# Designing a minibinder against an ADF-H domain protein

The target is an ADF-H domain-containing protein from Autobranchia, possibly one domain of it: MAQNVQVCEVPQEVVDKLKKFRFRKEKNIAAIMLKVEKKTMKIIIEEEFDDCTIDELQAELPASQPRYLVISYVRHHDDGRVSYPLCFVFSSPVGCHPEQQMMYAGSVLCLIQTLGLTKTFDIRNPEEFDEEWLLQQLGKV

The starting binder has 83 residues: SKKRRRIRRMKEVIAEIHEKAERGEATSKELALAERLREDLPKKIIKLFGKEDEEKAKEVARRLMEAKSLEEVVEILREFLSQ

The predicted pose of the binder on its target:
Amino acid sequence: MAQNVQVCEVPQEVVDKLKKFRFRKEKNIAAIMLKVEKKTMKIIIEEEFDDCTIDELQAELPASQPRYLVISYVRHHDDGRVSYPLCFVFSSPVGCHPEQQMMYAGSVLCLIQTLGLTKTFDIRNPEEFDEEWLLQQLGKV
Amino acid sequence: SKKRRRIRRMKEVIAEIHEKAERGEATSKELALAERLREDLPKKIIKLFGKEDEEKAKEVARRLMEAKSLEEVVEILREFLSQ
């Protein structure tokens, strides 16, 4: 079965938002939740979170619908350094509608490339998305 | 408001987990999430609402810290958000 690698458009508004978000100066955790708007086949900003925790972001992920999450994380290293990785998480729950799953999966590569995201991860279950998991993923890259 | 939406979402998740727990259907990960959200709430309330109404924010935070159950936490938040 051939897959459609450009299913959804990434509007300039989203590109511009991520540009500003990437260079934010705040030293706290923040995130942008993105979703596909089926009516228009565009990726839209569903919500922005400033000064949040990973637990709060986990609570925001739908149990049975896909989402993209862009996180400005605060990572404290064992040697005392602090870094601010920009992380992308594709949440594709096992219980989501197959048409939605395919729409999000078909768009994710284009989205990542368009937004210039390099630290990218997948989850199949919102319950696995916690700070321990994120740190393990960041340790692999 | 965005601040109230964030608190409302935390309340909704805690309430959903509580209802599952009463049916014997909550996972250990769900219960752990509810407890971590509960533990964060007093400080979050102060941080988000302390400048707007310090006395009210401190009172809600104190009630959340003294709450003995998830049901009490949900009720405290419901009352707070209705104002």

The site is strongly acidic. It runs from the target's strand residues Glu47 to Phe49, through a loop carrying Asp51, into a helix bearing Asp55, Glu56, Gln58, Ala59 and Glu60, with Glu127 and Asp130 to one side. The binder meets it mainly with helices 1 and 2.

Nothing here has been made or tested, so every structure and outcome is computed. Each design mutates the best binder so far, the incumbent, and is compared with it.

## 1. R5Q

Arg5, in binder helix 1, forms a salt bridge with the target's Glu47. Glutamine here is predicted to weaken binding greatly. The model cannot place the variant reliably, perhaps because a neutral amide cannot replace the charge pairing.

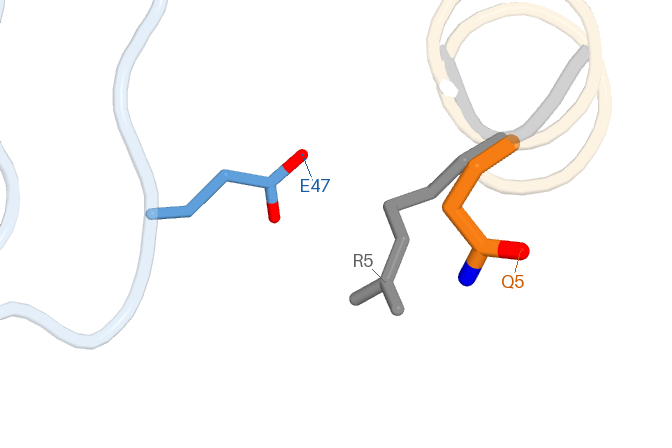
R5Q overlaid on the incumbent's pose near Glu47, with the old side chain gray, the new one orange and target residues blue. Here and below, any dashes link polar atoms that lie close in one sampled model; the text follows the consensus of the predictions, so the two can differ.

## 2. K44R

Lys44, in binder helix 2, hydrogen-bonds to the target's Asp51 backbone and pairs with Glu56. The mutant is superior by the score and becomes the incumbent. Arg44 keeps both interactions, adds a salt bridge to Asp51 and lies against both acids. Its broad guanidinium group probably spans them better than lysine's single amine.

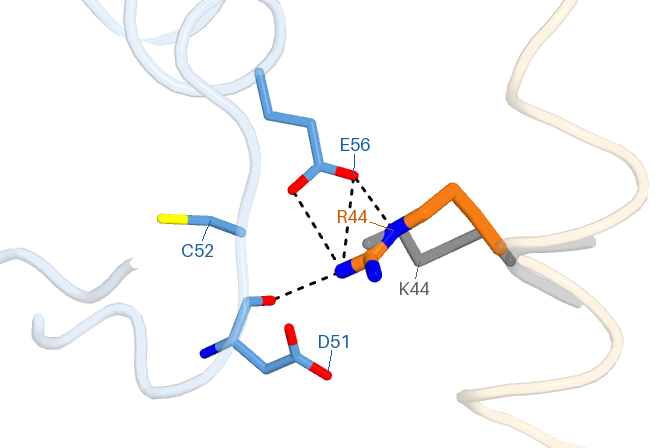
K44R with the target's Asp51, Cys52 and Glu56.

## 3. R5K, K29Y, R44V

The binder's Arg5 now bridges the target's Glu47 and Glu60, Lys29 rests against Glu127, and Arg44 holds Asp51 and Glu56. Together, these mutations are far inferior by the score, and no dependable pose emerges. Losing two positive charges may be responsible, though the effects cannot be separated.

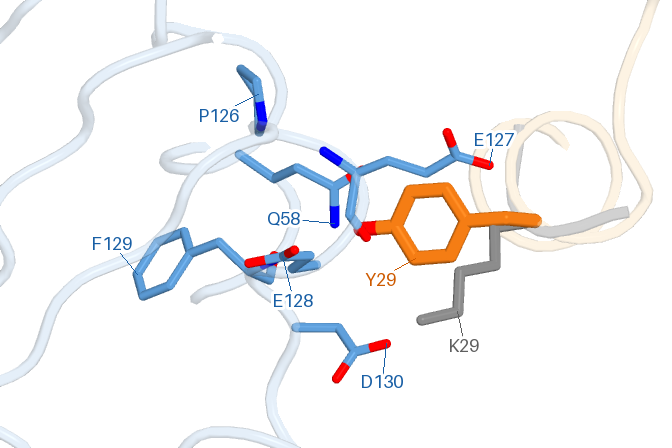
K29Y overlaid on the incumbent's pose, near the target's Gln58, Glu127 and Asp130.

## 4. K2Y

Lys2, at the start of binder helix 1, only grazes the target's Glu47. With tyrosine, predicted binding weakens sharply and the pose becomes uncertain. So faint an original contact does not explain the drop, although the ring may fit poorly.

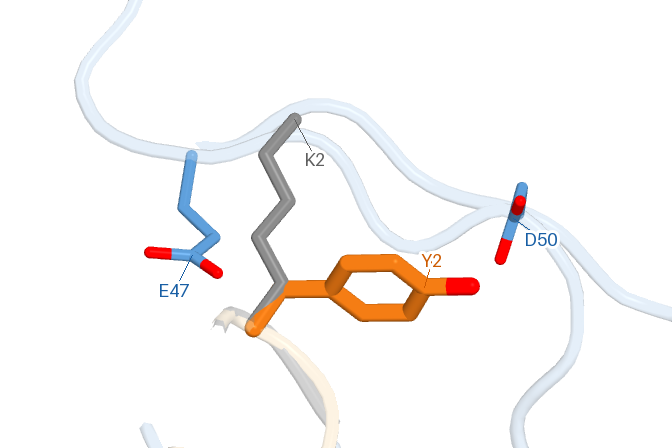
K2Y overlaid on the incumbent's pose, near the target's Glu47 and Asp50.

## 5. R5E

This mutation reverses the charge of the binder's Arg5, partner of the target's Glu47 and Glu60. By the score, it is much inferior. Glu5 makes no lasting target contact, and a new bridge from binder Arg9 to Glu60 does not compensate. As with glutamine, the lost positive charge is the likely cause.

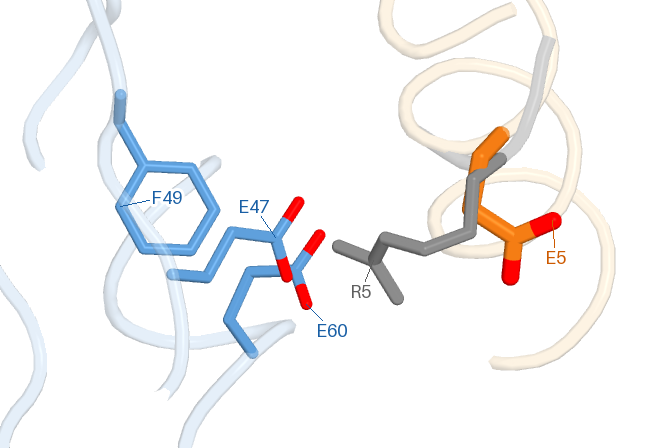
R5E with the target's Glu47, Phe49 and Glu60.

## 6. R5N, L33T, R36Y

Besides Arg5 and its two glutamate bridges, this design changes binder Leu33, which sits against the target's Asp55 and Gln58, and Arg36, which pairs with Asp55. Binding is predicted to weaken severely, with no trustworthy pose. Losing Arg5 could suffice, so we learn little about the other two.

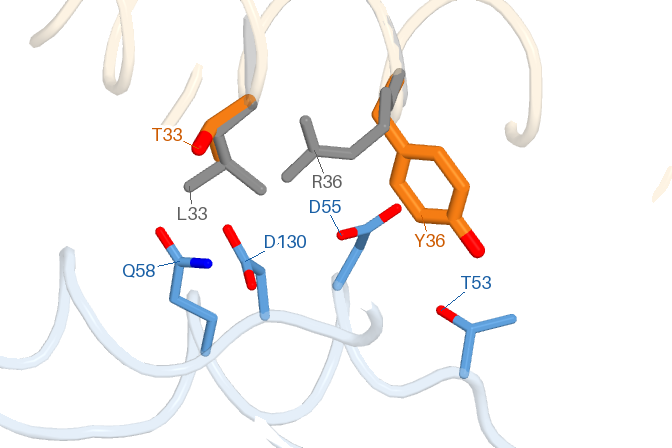
R36Y and L33T overlaid on the incumbent's pose, near the target's Asp55 and Gln58.

## 7. A21V, D40K, K47A

On the binder, Ala21 has no steady target contact, Asp40 sits near the like-charged target Asp55, and Lys47 pairs with target Asp51. The combination is far inferior by the score and cannot be placed with confidence. D40K looks electrostatically sensible, but any benefit may be masked by the loss of Lys47's bridge.

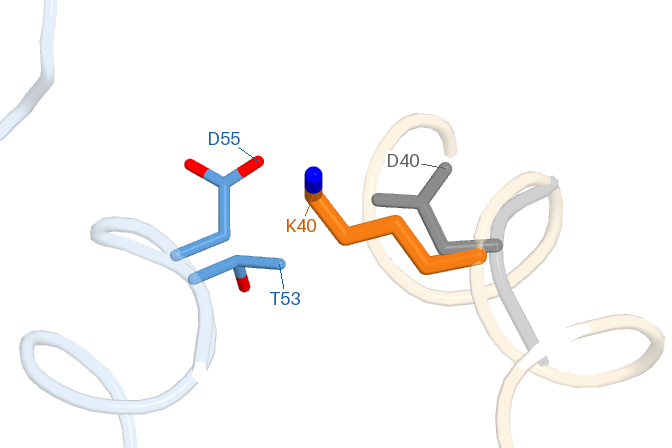
D40K overlaid on the incumbent's pose, near the target's Thr53 and Asp55.

## 8. R44F

The binder's Arg44 engages the target's Asp51 and Glu56. Substituting phenylalanine is predicted to weaken binding drastically, leaving the pose unresolved. The ring offers neither charge nor hydrogen-bond donors, so bulk alone appears insufficient.

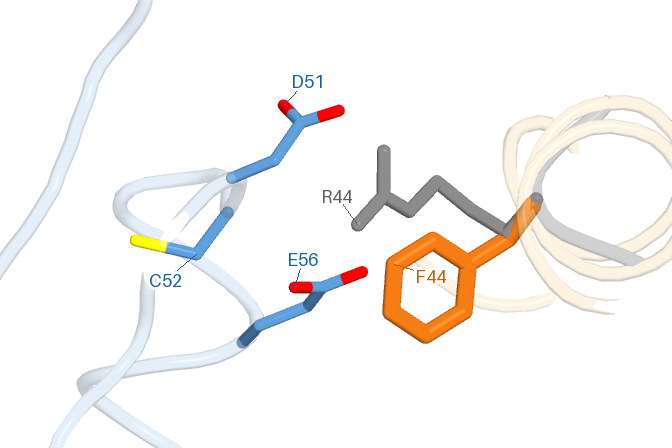
R44F overlaid on the incumbent's pose, near the target's Asp51, Cys52 and Glu56.

## 9. R6K

Arg6, in binder helix 1, leans on the target's Phe49, bridges Asp50 and Glu56, and hydrogen-bonds to the Asp51 backbone. Lysine proves far inferior by the score and yields no reliable pose. Since the charge is preserved, arginine's reach and multiple donors probably matter.

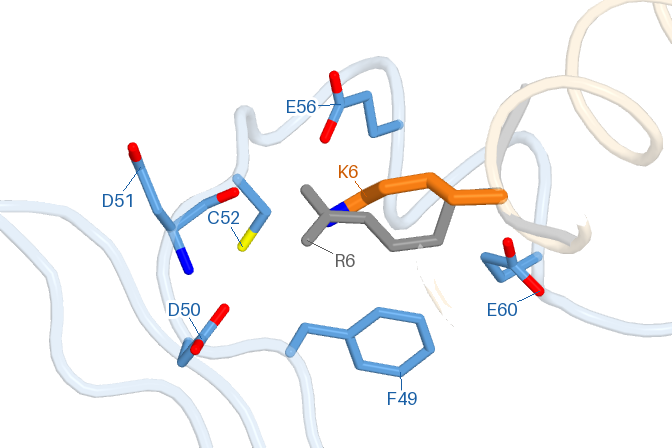
R6K overlaid on the incumbent's pose, near the target's Phe49, Asp50, Asp51 and Glu56.

## 10. K2Q

The binder's Lys2 makes only glancing contact with the target's Glu47. Glutamine is predicted to strengthen binding greatly, making this the incumbent. Gln2 nestles against Glu47 and hydrogen-bonds to it and to the Glu48 backbone, while binder Arg9 settles against Ala59. A slim amide that can both donate and accept hydrogen bonds seems to suit this strand better than lysine or tyrosine.

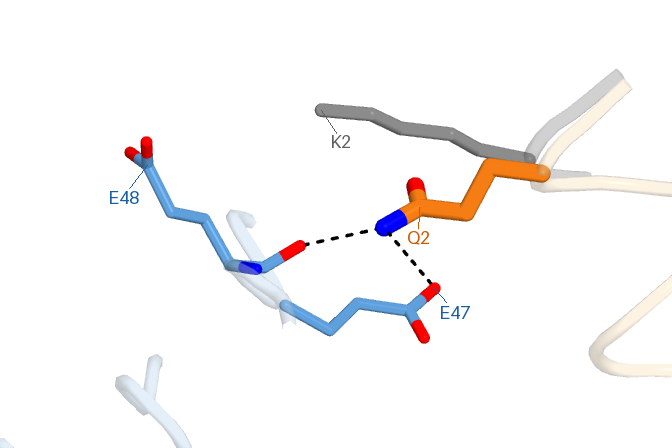
K2Q with the target's Glu47 and Glu48.

## 11. M10L, L33Y, I76V

Binder Met10 rests on the target's Glu56, Leu33 on Asp55 and Gln58, and Ile76, in helix 4, makes no steady target contact. The trio is superior by the score, and all three mutations carry forward. Leu10 still touches Glu56, and Val76 stays off the interface. Tyr33 keeps leucine's contacts and adds hydrogen bonds to the Asp55 and Ala59 backbones. Elsewhere, binder Arg44 gains contact with Thr53, while Thr27 lets go of Glu127. No single mutation can claim the gain.

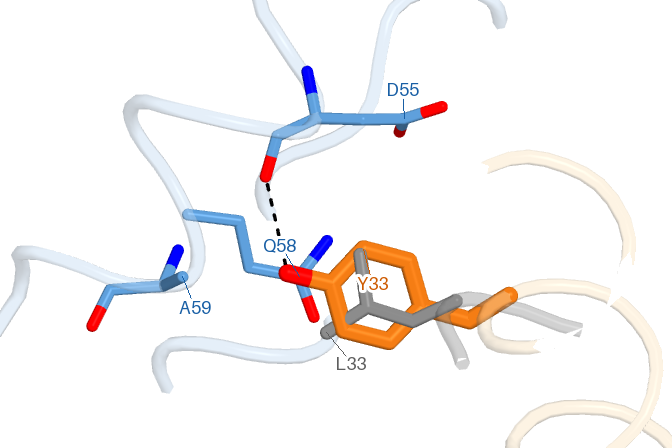
L33Y with the target's Asp55, Gln58 and Ala59.

## 12. Q2K, Y33L, R44K

Three binder residues revert: Gln2, bonded to the target's Glu47 and Glu48; Tyr33, bonded to the Asp55 and Ala59 backbones; and Arg44, spanning Asp51 to Glu56. Predicted binding weakens. Lys2 has no steady contact, Leu33 only packs, and Lys44 holds only Glu56. The thinner polar network probably accounts for the decline, consistent with designs 2 and 10.

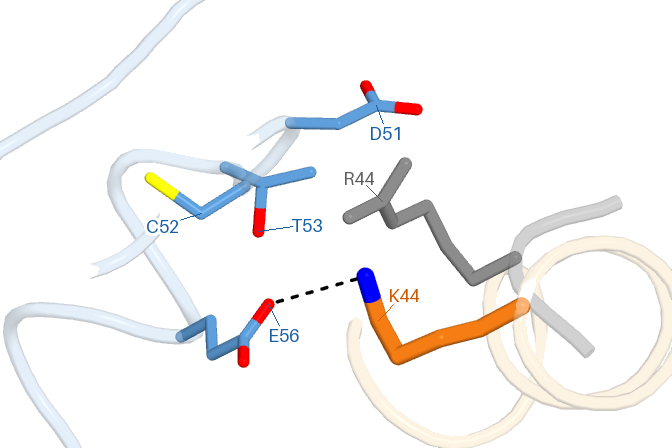
R44K with the target's Asp51, Cys52, Thr53 and Glu56.

## 13. Y33F

This mutation removes the hydroxyl from binder Tyr33, which hydrogen-bonds to the target's Asp55 and Ala59 backbones. The score is essentially unchanged, so the incumbent stays. Phe33 still lies against Asp55 and Gln58, but the hydrogen bonds vanish, as does a bridge from binder Lys29 to Asp130. Those interactions apparently add little.

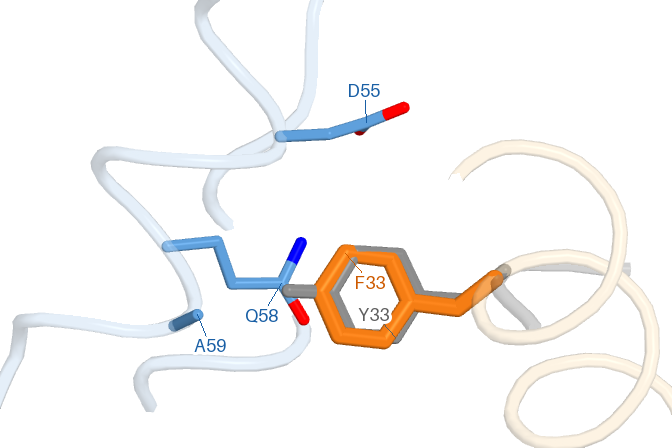
Y33F with the target's Asp55, Gln58 and Ala59.

## 14. R44Q, K47Q, V76I

Binder Arg44 and Lys47 both pair with the target's Asp51, Arg44 also holds Glu56, and Val76 is off the interface. The result is much inferior by the score, with no convincing pose. Removing both charges facing Asp51 is the likeliest cause, though neither mutation is isolated.

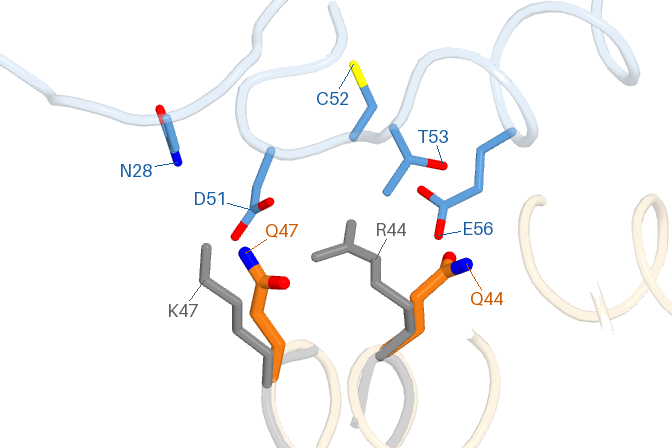
R44Q and K47Q overlaid on the incumbent's pose, near the target's Asp51 and Glu56.

## 15. R9E

Arg9, in binder helix 1, lies against the target's Ala59 and hydrogen-bonds to its backbone. A large weakening of binding is predicted, and the pose is uncertain. Glutamate cannot donate that bond and would probably be repelled by the target's neighboring Glu60.

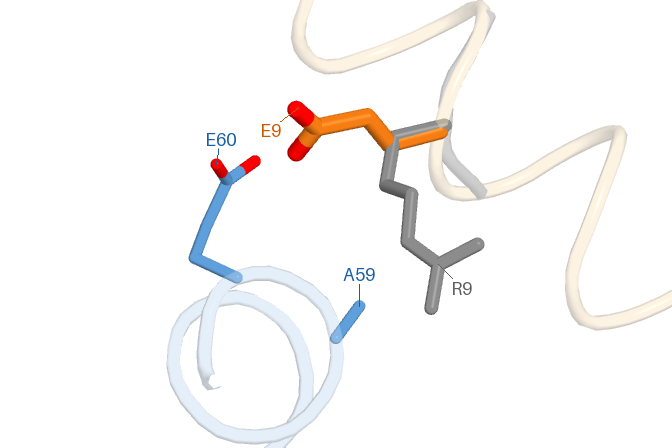
R9E overlaid on the incumbent's pose, near the target's Ala59 and Glu60.

## 16. R5N, R6A, L10Y

In binder helix 1, Arg5 bridges the target's Glu47 and Glu60, Arg6 contacts Phe49, Asp51 and Glu56, and Leu10 touches Glu56. By the score this design is far inferior, and its placement is unreliable. Both arginines were sensitive on their own, so their loss probably obscures any effect of Tyr10.

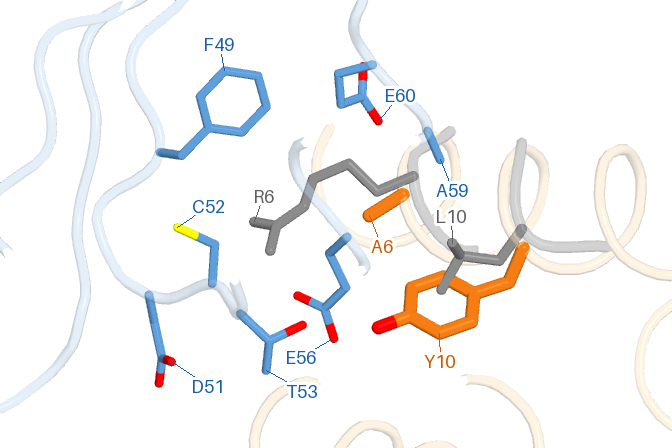
R6A and L10Y overlaid on the incumbent's pose, near the target's Phe49, Asp51 and Glu56.

## 17. R6D, L10M, D40L

Binder Arg6 reaches the target's Phe49, Asp51 and Glu56, Leu10 rests on Glu56, and Asp40 sits near that same acid. These mutations are predicted to weaken binding greatly. The binder adopts a different pose: Asp6 hydrogen-bonds to the target's Ala63 and Ser64 backbones, Met10 brushes Ala63, and Leu40 meets Ala59 and Glu60. The acidic loop may repel Asp6, but the other mutations could contribute.

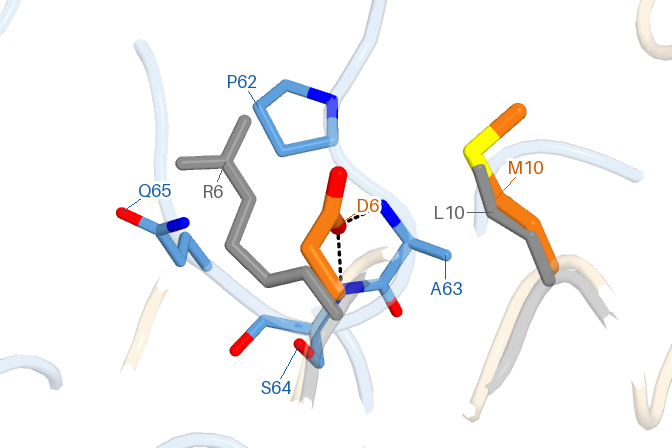
R6D and L10M, with the old binder overlaid on the new pose near the target's Pro62, Ala63, Ser64 and Gln65.

## What this target wants

The best binder is design 11, carrying K2Q, M10L, L33Y, K44R and I76V. It is far superior to the start by the score, and its interface is predicted with confidence.

Its sequence is: SQKRRRIRRLKEVIAEIHEKAERGEATSKELAYAERLREDLPKRIIKLFGKEDEEKAKEVARRLMEAKSLEEVVEVLREFLSQ

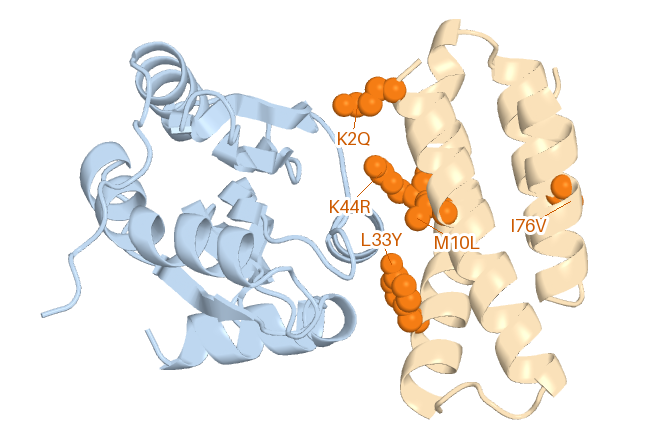
The final complex, with the target pale blue, the binder pale orange and side chains that differ from the start as orange spheres.

The predictions favor arginines on the binder: at position 5 for the target's Glu47 and Glu60, at 6 for Phe49, Asp51 and Glu56, at 9 for the Ala59 backbone, and at 44 for Asp51 and Glu56. At positions 6 and 44, arginine beats even lysine. Position 2 prefers glutamine, which hydrogen-bonds to the target's strand.

Tyrosine and phenylalanine serve about equally at binder position 33, against the target's Asp55 and Gln58. Binder Leu10 adds packing, and Lys29, Arg36 and Lys47 add salt bridges, though none was changed alone. Whether relieving the like-charge contacts of binder Glu30 and Asp40 would help remains open.

The predictions argue against neutralizing or reversing the key arginines, and against tyrosine at position 2 or phenylalanine at 44.